How can one small binding surface cover greasy side chains while also satisfying the exposed backbone and charges beside them? That is the problem posed by a site on the cytochrome c-type biogenesis protein H Ig-like domain-containing protein from Ectothiorhodospiraceae. Its strands offer phenylalanine, isoleucine and arginine, while its loops mix prolines and methionines with aspartates and other polar residues. The binder is a nanobody of 119 residues. All structures here are computed, so every effect on binding is a prediction, not a measurement.

Target sequence: MYRLLSALMFTALLAACGGNTASDTGVSGTVSIDPQLTERVSADDTVFIFARLPEGPPMPLAILRLQVSDLPYEFQLDDSQAMTDMTLSSADRVVVVARVSRTGQAMPSPGDLEGQSGTVSTGSQGLEIVIDRVIR

Starting nanobody: EVQLVESGGGLVQPGGSLTLSCAASGFTFSDANMAWYRQAPGKKRELVAGIWKIGVTFYMDSVKGRFTISRDNAKNSVYLQMNSLRAEDTAVYYCAAVLYVGGRRLKYWGQGTLVTVSS

Modelled complex:
Amino acid sequence: MYRLLSALMFTALLAACGGNTASDTGVSGTVSIDPQLTERVSADDTVFIFARLPEGPPMPLAILRLQVSDLPYEFQLDDSQAMTDMTLSSADRVVVVARVSRTGQAMPSPGDLEGQSGTVSTGSQGLEIVIDRVIR
Amino acid sequence: EVQLVESGGGLVQPGGSLTLSCAASGFTFSDANMAWYRQAPGKKRELVAGIWKIGVTFYMDSVKGRFTISRDNAKNSVYLQMNSLRAEDTAVYYCAAVLYVGGRRLKYWGQGTLVTVSS
């Protein structure tokens, strides 16, 4: 009984994963927080997940706002979150950043928590981003 | 029909302050990301500050700490508080709106309001 249900769930997960392969225009993955940092945050603290250019002004190309209680969170960033002509689809390479913000601002402040993907190609899927450092 | 109408520009001494306003109509304001741009004579139009529909703000380094962008969705308005003005802030300031409707990006511009910082 349990093994048949597990096989059915596994098949459903594979179908869902297959349905997520499509676009060169966005980035997706999962954000979590390092357990050693959970005592530094409250459930309703703001979390931003955003893409920026690897170099230049740190303007978000796309941004999501959520709360610590939503973590771990499966995210999708695309051009629907752009505010200017500088969009995810206009960039070849980006850095995805997840930040617990003390100010509610996307700009970093001392004491914020952060994790990032490093530089990745636009269209990357399955990114795993762990909020694992304190901004000094 | 979409309209963005800037006001509040004028002549001001260095170190002074101005508040720019942008009144919007003809679209669902709360769905729009809003920004202020400026264009000095002989230069290209540049981003100054932005505010996403989710309330997140962004500032270019040249104005950070001196300018504050805000929005009031009930009044369909976005504002730019400009403090500690300098001669290099002299420009025509433009309000801009970006929104996505049916997967299309729609961009709108105001007509601009002149700010002159001169001693």

Numbering is sequential along each chain and follows no antibody scheme. Initially, the binder's CDR2 loop covers the nonpolar patch around target Pro60 and Ile63, CDR1 meets target Ala82 and Met83, and CDR3 reaches target Asp79 and Asp85. Each trial mutates the running best, beginning with this design.

Trial 1. Binder Gly50 grazes target Met83, and binder Arg105 forms a salt bridge with target Asp85. What is the binding consequence of p.Gly50Tyr with p.Arg105Gly?

Result: Greatly reduced binding is predicted, and the starting design stays. No reliable pose emerges. Tyrosine may crowd the interface while glycine forfeits the charge pair, but their effects cannot be separated.

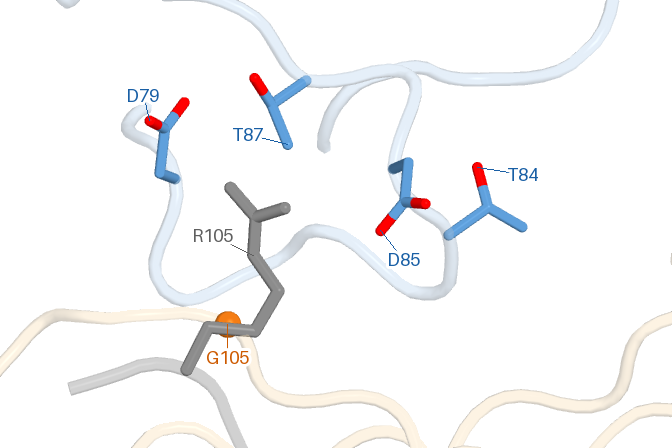
The p.Arg105Gly variant is laid onto the earlier pose, with the old side chain gray, the new one orange, and target Asp79, Thr84, Asp85 and Thr87 blue. These views use one predicted model apiece and draw its polar contacts as dashes; the text goes by what most predictions agree on, which may be fewer bonds.

Trial 2. Binder Gly50 lies beside target Met83, while binder Tyr100 rests on target Asp79 and Ser80 and hydrogen-bonds to the Asp79 backbone. Would p.Gly50Gln with p.Tyr100Trp hurt the binder's grip?

Result: Yes, modelled binding weakens sharply, and both mutations are dropped. The binder's placement becomes uncertain. Added bulk at position 50 is again a suspect, though tryptophan also lacks tyrosine's hydroxyl.

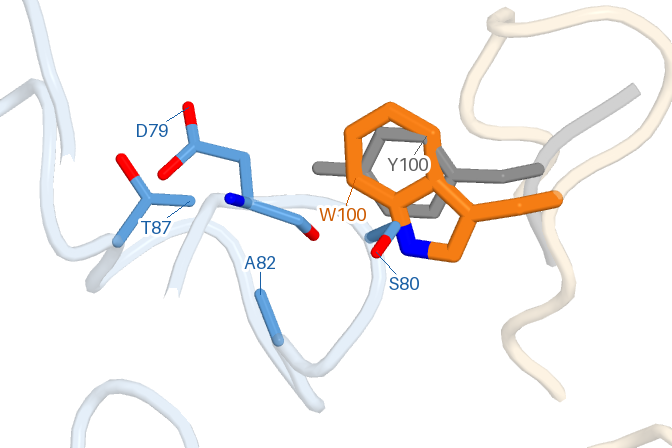
The p.Tyr100Trp mutation appears with target Asp79, Ser80, Ala82 and Thr87.

Trial 3. Binder Ile54 meets target Arg65 through packing and a backbone hydrogen bond, and binder Lys107 pairs with the charge of target Asp85. Could p.Ile54Glu with p.Lys107Tyr give a tighter hold?

Result: No, a far looser hold is expected, and neither is kept. There is no dependable structure to inspect. Glutamate could in principle pair with arginine, but losing a nonpolar side chain and a salt bridge may cost more.

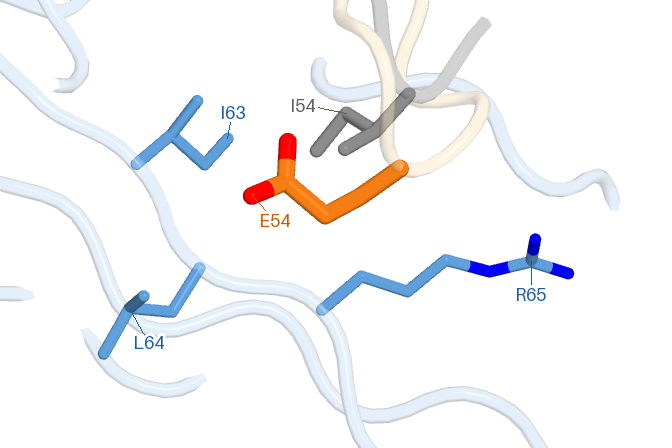
Target Ile63, Leu64 and Arg65 are drawn beside p.Ile54Glu.

Trial 4. Binder Trp52 lies against target Pro60, Ile63 and Met83 and hydrogen-bonds to the Gln81 backbone, while binder Ile54 contacts target Arg65. Is this binder improved by p.Trp52Tyr with p.Ile54Phe?

Result: It appears not; computed binding worsens greatly, and the pair is discarded. No convincing complex forms in the model. Changing one ring and adding another nearby may spoil the fit of CDR2.

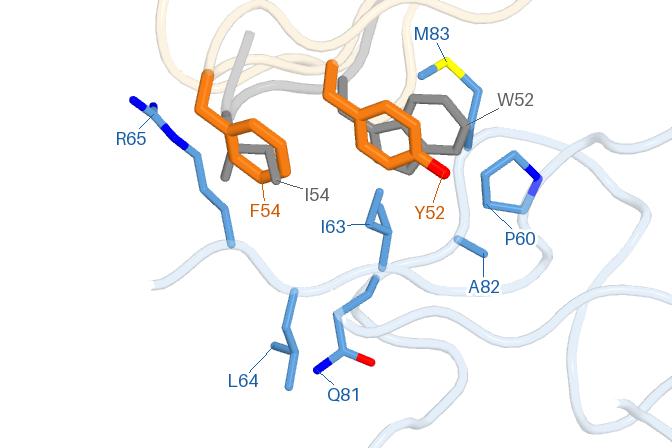
Both p.Trp52Tyr and p.Ile54Phe appear with target Pro60, Ile63, Arg65, Gln81 and Met83.

Trial 5. In CDR2, binder Phe58 touches target Pro58, Met59, Pro60 and Met107. Does p.Phe58Tyr compromise recognition?

Result: No, predicted recognition improves, making this the running best. Tyr58 retains only target Pro58 and Met59, while binder Ile54 gains contact with target Ile63. A ring with a polar tip may let the loop settle differently, though the contacts do not clearly explain the gain.

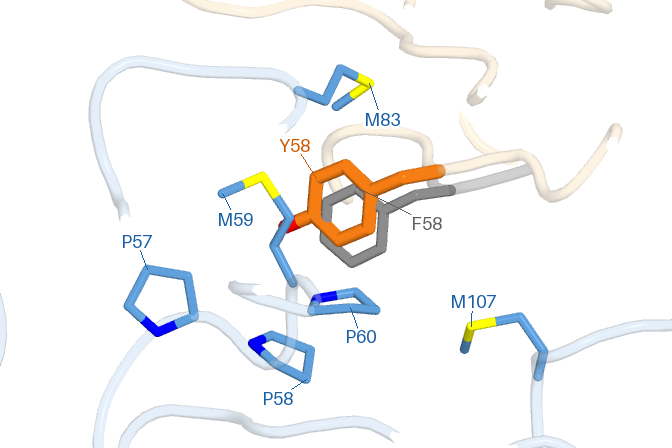
The p.Phe58Tyr mutation is shown among target Pro58, Met59, Pro60 and Met107.

Trial 6. In CDR3, binder Val98 leans on target Met83, and binder Lys107 forms its salt bridge with target Asp85. Would you expect p.Val98Asn with p.Lys107Gln to loosen the hold?

Result: No, the modelled hold is about the same, and the running best stands. Asn98 keeps the packing and adds a hydrogen bond to the target Met83 backbone, while Gln107 only brushes Asp85. A gain may offset a loss, or both mutations may matter little here.

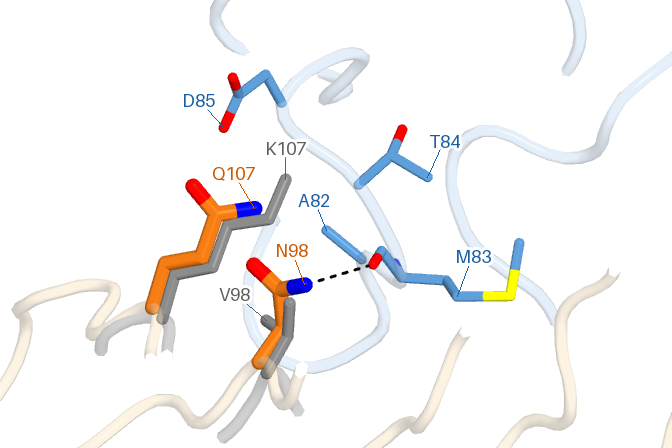
Target Ala82, Met83, Thr84 and Asp85 accompany p.Val98Asn and p.Lys107Gln.

Trial 7. Binder Val56, in CDR2, nestles against target Phe48, Ile63 and Ala106. What does p.Val56Trp do to binding?

Result: Predicted binding falls steeply, so valine stays. The variant has no trustworthy pose. Tryptophan suits nonpolar surroundings, but it is probably too large for this space.

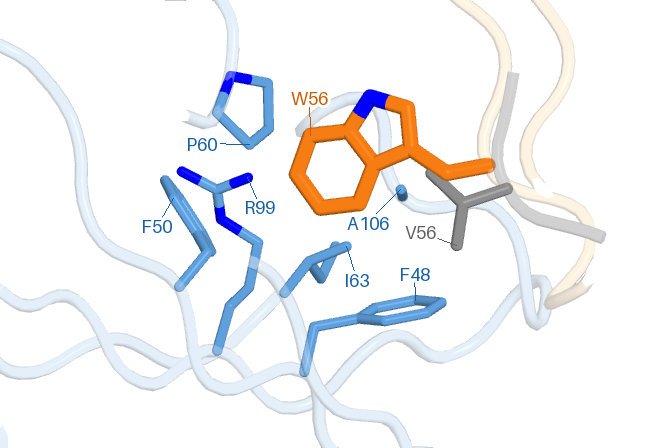
The p.Val56Trp mutation is drawn with target Phe48, Phe50, Ile63 and Ala106.

Trial 8. Binder Gly50, at the start of CDR2, makes only glancing contact with target Met83. Would p.Gly50Leu hurt the grip?

Result: Yes, the computed grip is much weaker, and glycine remains. The binder cannot be placed with confidence. This mutation isolates position 50, and together with the tyrosine and glutamine variants it suggests a need for glycine's small size or backbone freedom.

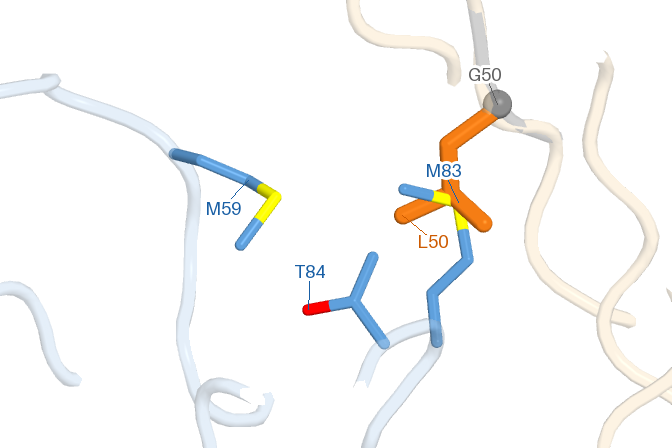
The p.Gly50Leu variant is laid onto the earlier pose beside target Met59, Met83 and Thr84.

Trial 9. Binder Ile54 touches target Ile63 and Arg65, with a backbone hydrogen bond to the latter, and binder Tyr100 covers target Asp79 and Ser80. Could p.Ile54Val with p.Tyr100His tighten the hold?

Result: No, the predicted hold is far looser, and both are dropped. Val54 keeps its Arg65 interactions but loses Ile63, and His100 reaches only Ser80. Each smaller side chain gives up packing, so either could be responsible.

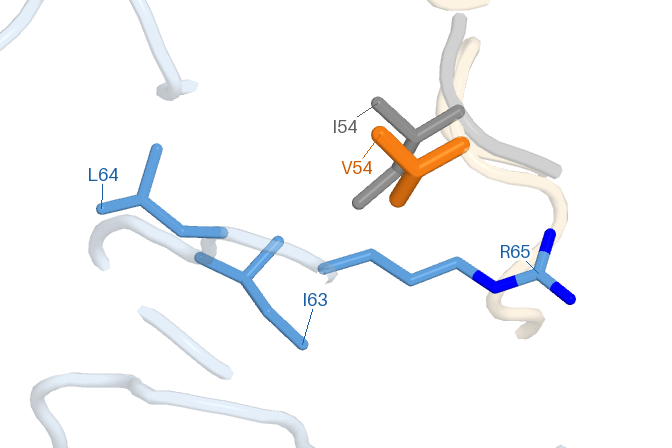
The p.Ile54Val mutation appears beside target Ile63, Leu64 and Arg65.

Trial 10. Binder Asn33, in CDR1, hydrogen-bonds to the target Ala82 backbone and, like binder Val98, rests on target Met83. Is the binder improved by p.Asn33Ser with p.Val98Asn?

Result: It appears so in the prediction, and both enter the running best. Both still touch Met83. Ser33 loses the Ala82 bond, Asn98 gains one to the Met83 backbone, and binder Val56 leaves target Ala106. The smaller serine may help asparagine fit against this loop, but neither mutation is tested alone here.

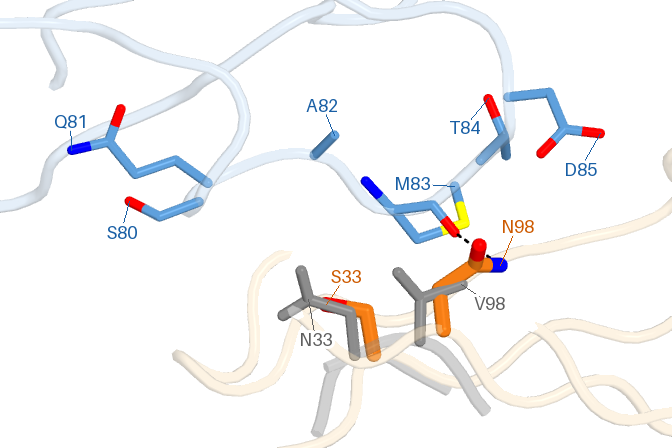
Both p.Asn33Ser and p.Val98Asn are shown along target Ser80 through Asp85.

Trial 11. Binder Arg105, in CDR3, forms a salt bridge with target Asp85 and touches target Thr87. Does p.Arg105Lys compromise recognition?

Result: No, modelled recognition is essentially unaffected, and arginine stays. Lys105 instead contacts target Asp79, forming a salt bridge, and hydrogen-bonds to target Ser89. Binder Ser33 gains a bond to the target Ala82 backbone. One charge pair seems to substitute for another.

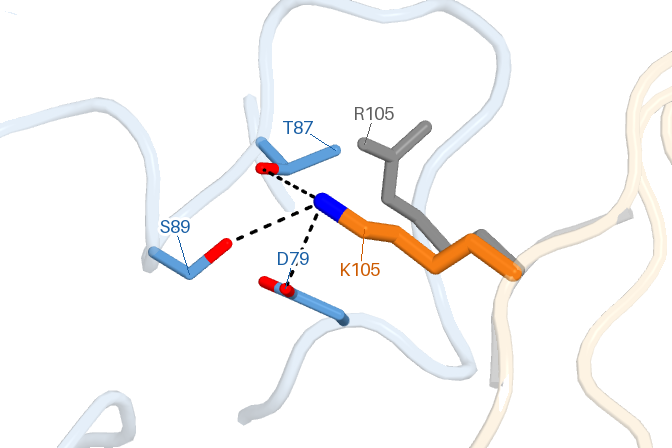
For p.Arg105Lys, the old binder is laid onto the new pose near target Asp79, Thr87 and Ser89.

Trial 12. Binder Trp52 covers target Pro60, Ile63 and Met83 and bonds to the Gln81 backbone, while binder Arg105 engages target Asp85 and Thr87. Would you expect p.Trp52Phe with p.Arg105Asn to loosen the hold?

Result: No, it is predicted to tighten, and both are carried forward. Phe52 loses the hydrogen bond but keeps the packing and adds target Ala82. Asn105 trades the salt bridge for a hydrogen bond to the target Asp79 backbone. Elsewhere, binder Ser33 bonds to the Ala82 backbone and binder Tyr58 gains target Pro58 and Met83, while binder Leu47 leaves target Thr84 and binder Asn98 loses its Met83 backbone bond. Smaller side chains may allow closer seating, though neither earns the credit alone.

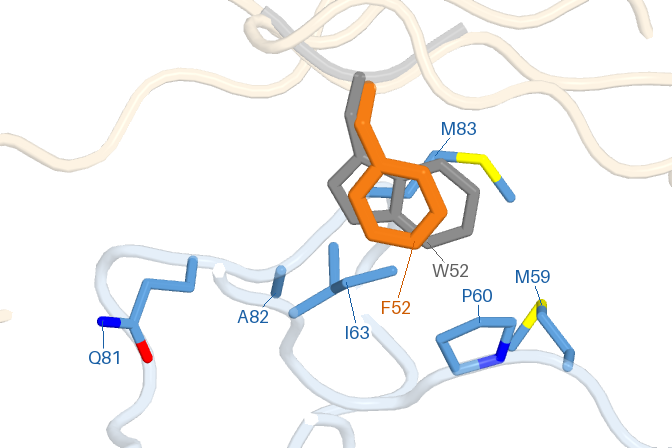
Target Pro60, Ile63, Gln81, Ala82 and Met83 are drawn around p.Trp52Phe.

Trial 13. Binder Tyr58 lies against target Pro58, Met59, Pro60 and Met83. Binder Asn98 touches target Met83 and Thr84 and now bonds to the Ala82 backbone. How does p.Tyr58His with p.Asn98His affect binding?

Result: Much weaker binding is computed, and neither is kept. His58 loses both prolines, and His98 touches Ala82, Met83 and Thr84 without the hydrogen bond. Binder Leu47 and Phe52 gain target Thr84 and Gln81 respectively, and binder Asn105 shifts its bond from the backbone of target Asp79 to the side chain. These adjustments apparently cannot repay the losses.

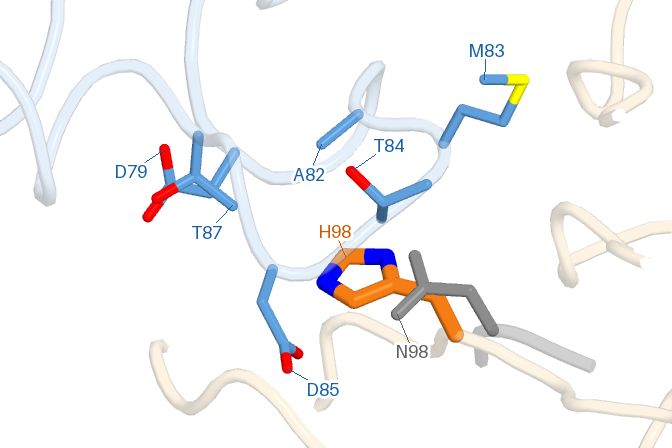
The p.Asn98His mutation appears with target Ala82, Met83, Thr84 and Asp85.

Trial 14. Binder Ser33 hydrogen-bonds to the target Ala82 backbone and touches target Met83. Would p.Ser33Asn hurt the grip?

Result: Yes, the expected grip weakens severely, so serine stays. No reliable pose is found. Asparagine fits here in the starting design, which suggests that the intervening mutations leave less room for it.

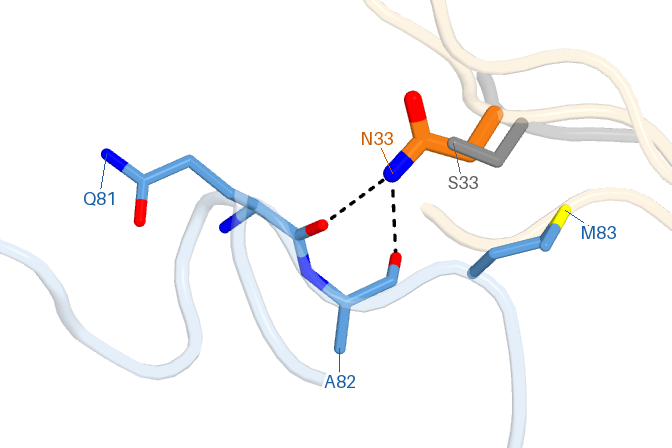
Target Gln81, Ala82 and Met83 are shown beside p.Ser33Asn.

Trial 15. Binder Ile54 rests on target Ile63 and Arg65 and makes a backbone hydrogen bond to Arg65. Could p.Ile54Tyr give a tighter hold?

Result: No, the modelled hold is far looser, and isoleucine remains. The bound arrangement is uncertain. As with the earlier phenylalanine, a flat ring may fit poorly where a branched aliphatic chain sits.

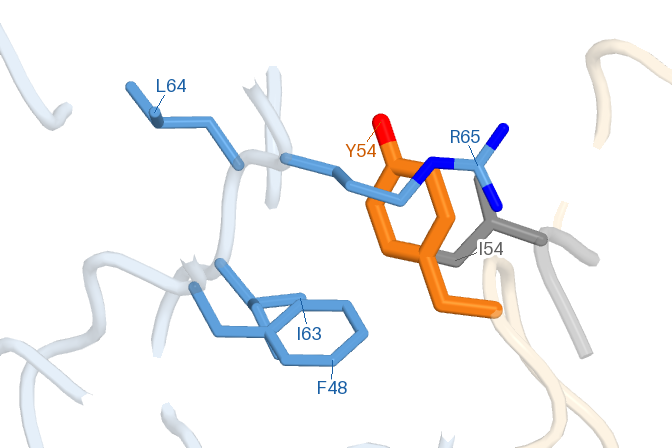
The p.Ile54Tyr mutation is drawn with target Phe48, Ile63, Leu64 and Arg65.

Trial 16. Binder Ser33 sits against target Met83 and bonds to the Ala82 backbone. Is the binder improved by p.Ser33Asp?

Result: It appears not; predicted binding is far worse, and serine is retained. The model gives no credible pose. Aspartate is larger, is costly to bury and cannot donate a hydrogen bond to a backbone carbonyl, any of which could matter.

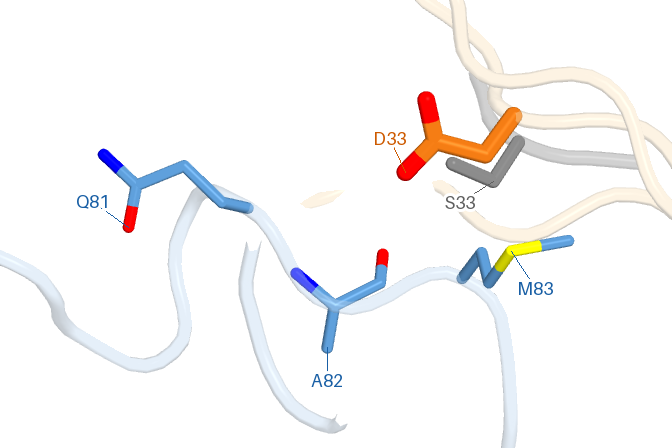
The p.Ser33Asp mutation appears near target Gln81, Ala82 and Met83.

Trial 17. Binder Lys107 lies against target Asp85 and forms a salt bridge with it. Does p.Lys107Gln compromise recognition?

Result: No, computed recognition improves, giving a new running best. Gln107 still touches Asp85 without the charge pair, and binder Tyr58 loses target Pro58. These contacts do not explain the gain, though the salt bridge appears dispensable in this setting.

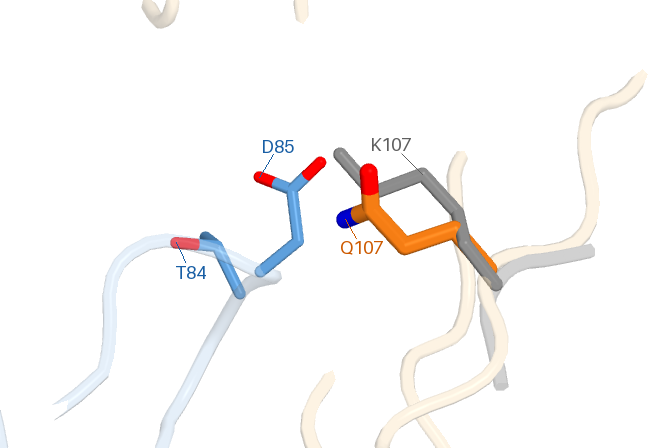
Target Thr84 and Asp85 are drawn beside p.Lys107Gln.

The overall best design carries p.Asn33Ser, p.Trp52Phe, p.Phe58Tyr, p.Val98Asn, p.Arg105Asn and p.Lys107Gln. It is predicted to bind far better than the starting nanobody, and its interface is modelled with confidence.

Final nanobody: EVQLVESGGGLVQPGGSLTLSCAASGFTFSDASMAWYRQAPGKKRELVAGIFKIGVTYYMDSVKGRFTISRDNAKNSVYLQMNSLRAEDTAVYYCAANLYVGGRNLQYWGQGTLVTVSS

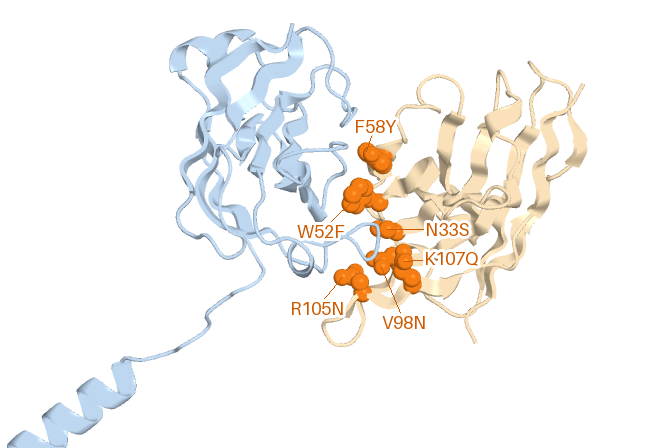
The whole final complex shows the target in pale blue and the binder in pale orange, with side chains that differ from the start as orange spheres.

Against this target, the predictions favor a closely fitted, largely nonpolar CDR2. Binder Phe52 covers target Pro60, Ile63, Ala82 and Met83, and binder Tyr58 lays a second ring against target Met59 and Met83. Branched aliphatic residues suit the strands, with binder Ile54 on target Ile63 and Arg65, and binder Val56 on target Phe48, Ile63 and nearby Ala106.

Along the target loop from Asp79 to Thr87, the predictions favor mostly neutral polar side chains and hydrogen bonds to the backbone. Binder Ser33, Asn105 and the unchanged Lys53 bond to the backbone of target Ala82, Asp79 and Ser80 respectively. Binder Asn98 rests on target Met83 and Thr84, binder Tyr100 on target Asp79 and Ser80, and binder Gln107 on target Asp85, with no salt bridge needed.

Single mutations argue against bulk at binder position 50, large rings at 54 and 56, and asparagine or aspartate at 33 once its surroundings have changed. Histidine at 58, 98 or 100, tryptophan at 100, and valine or glutamate at 54 also look unfavorable, though that evidence comes only from paired mutations.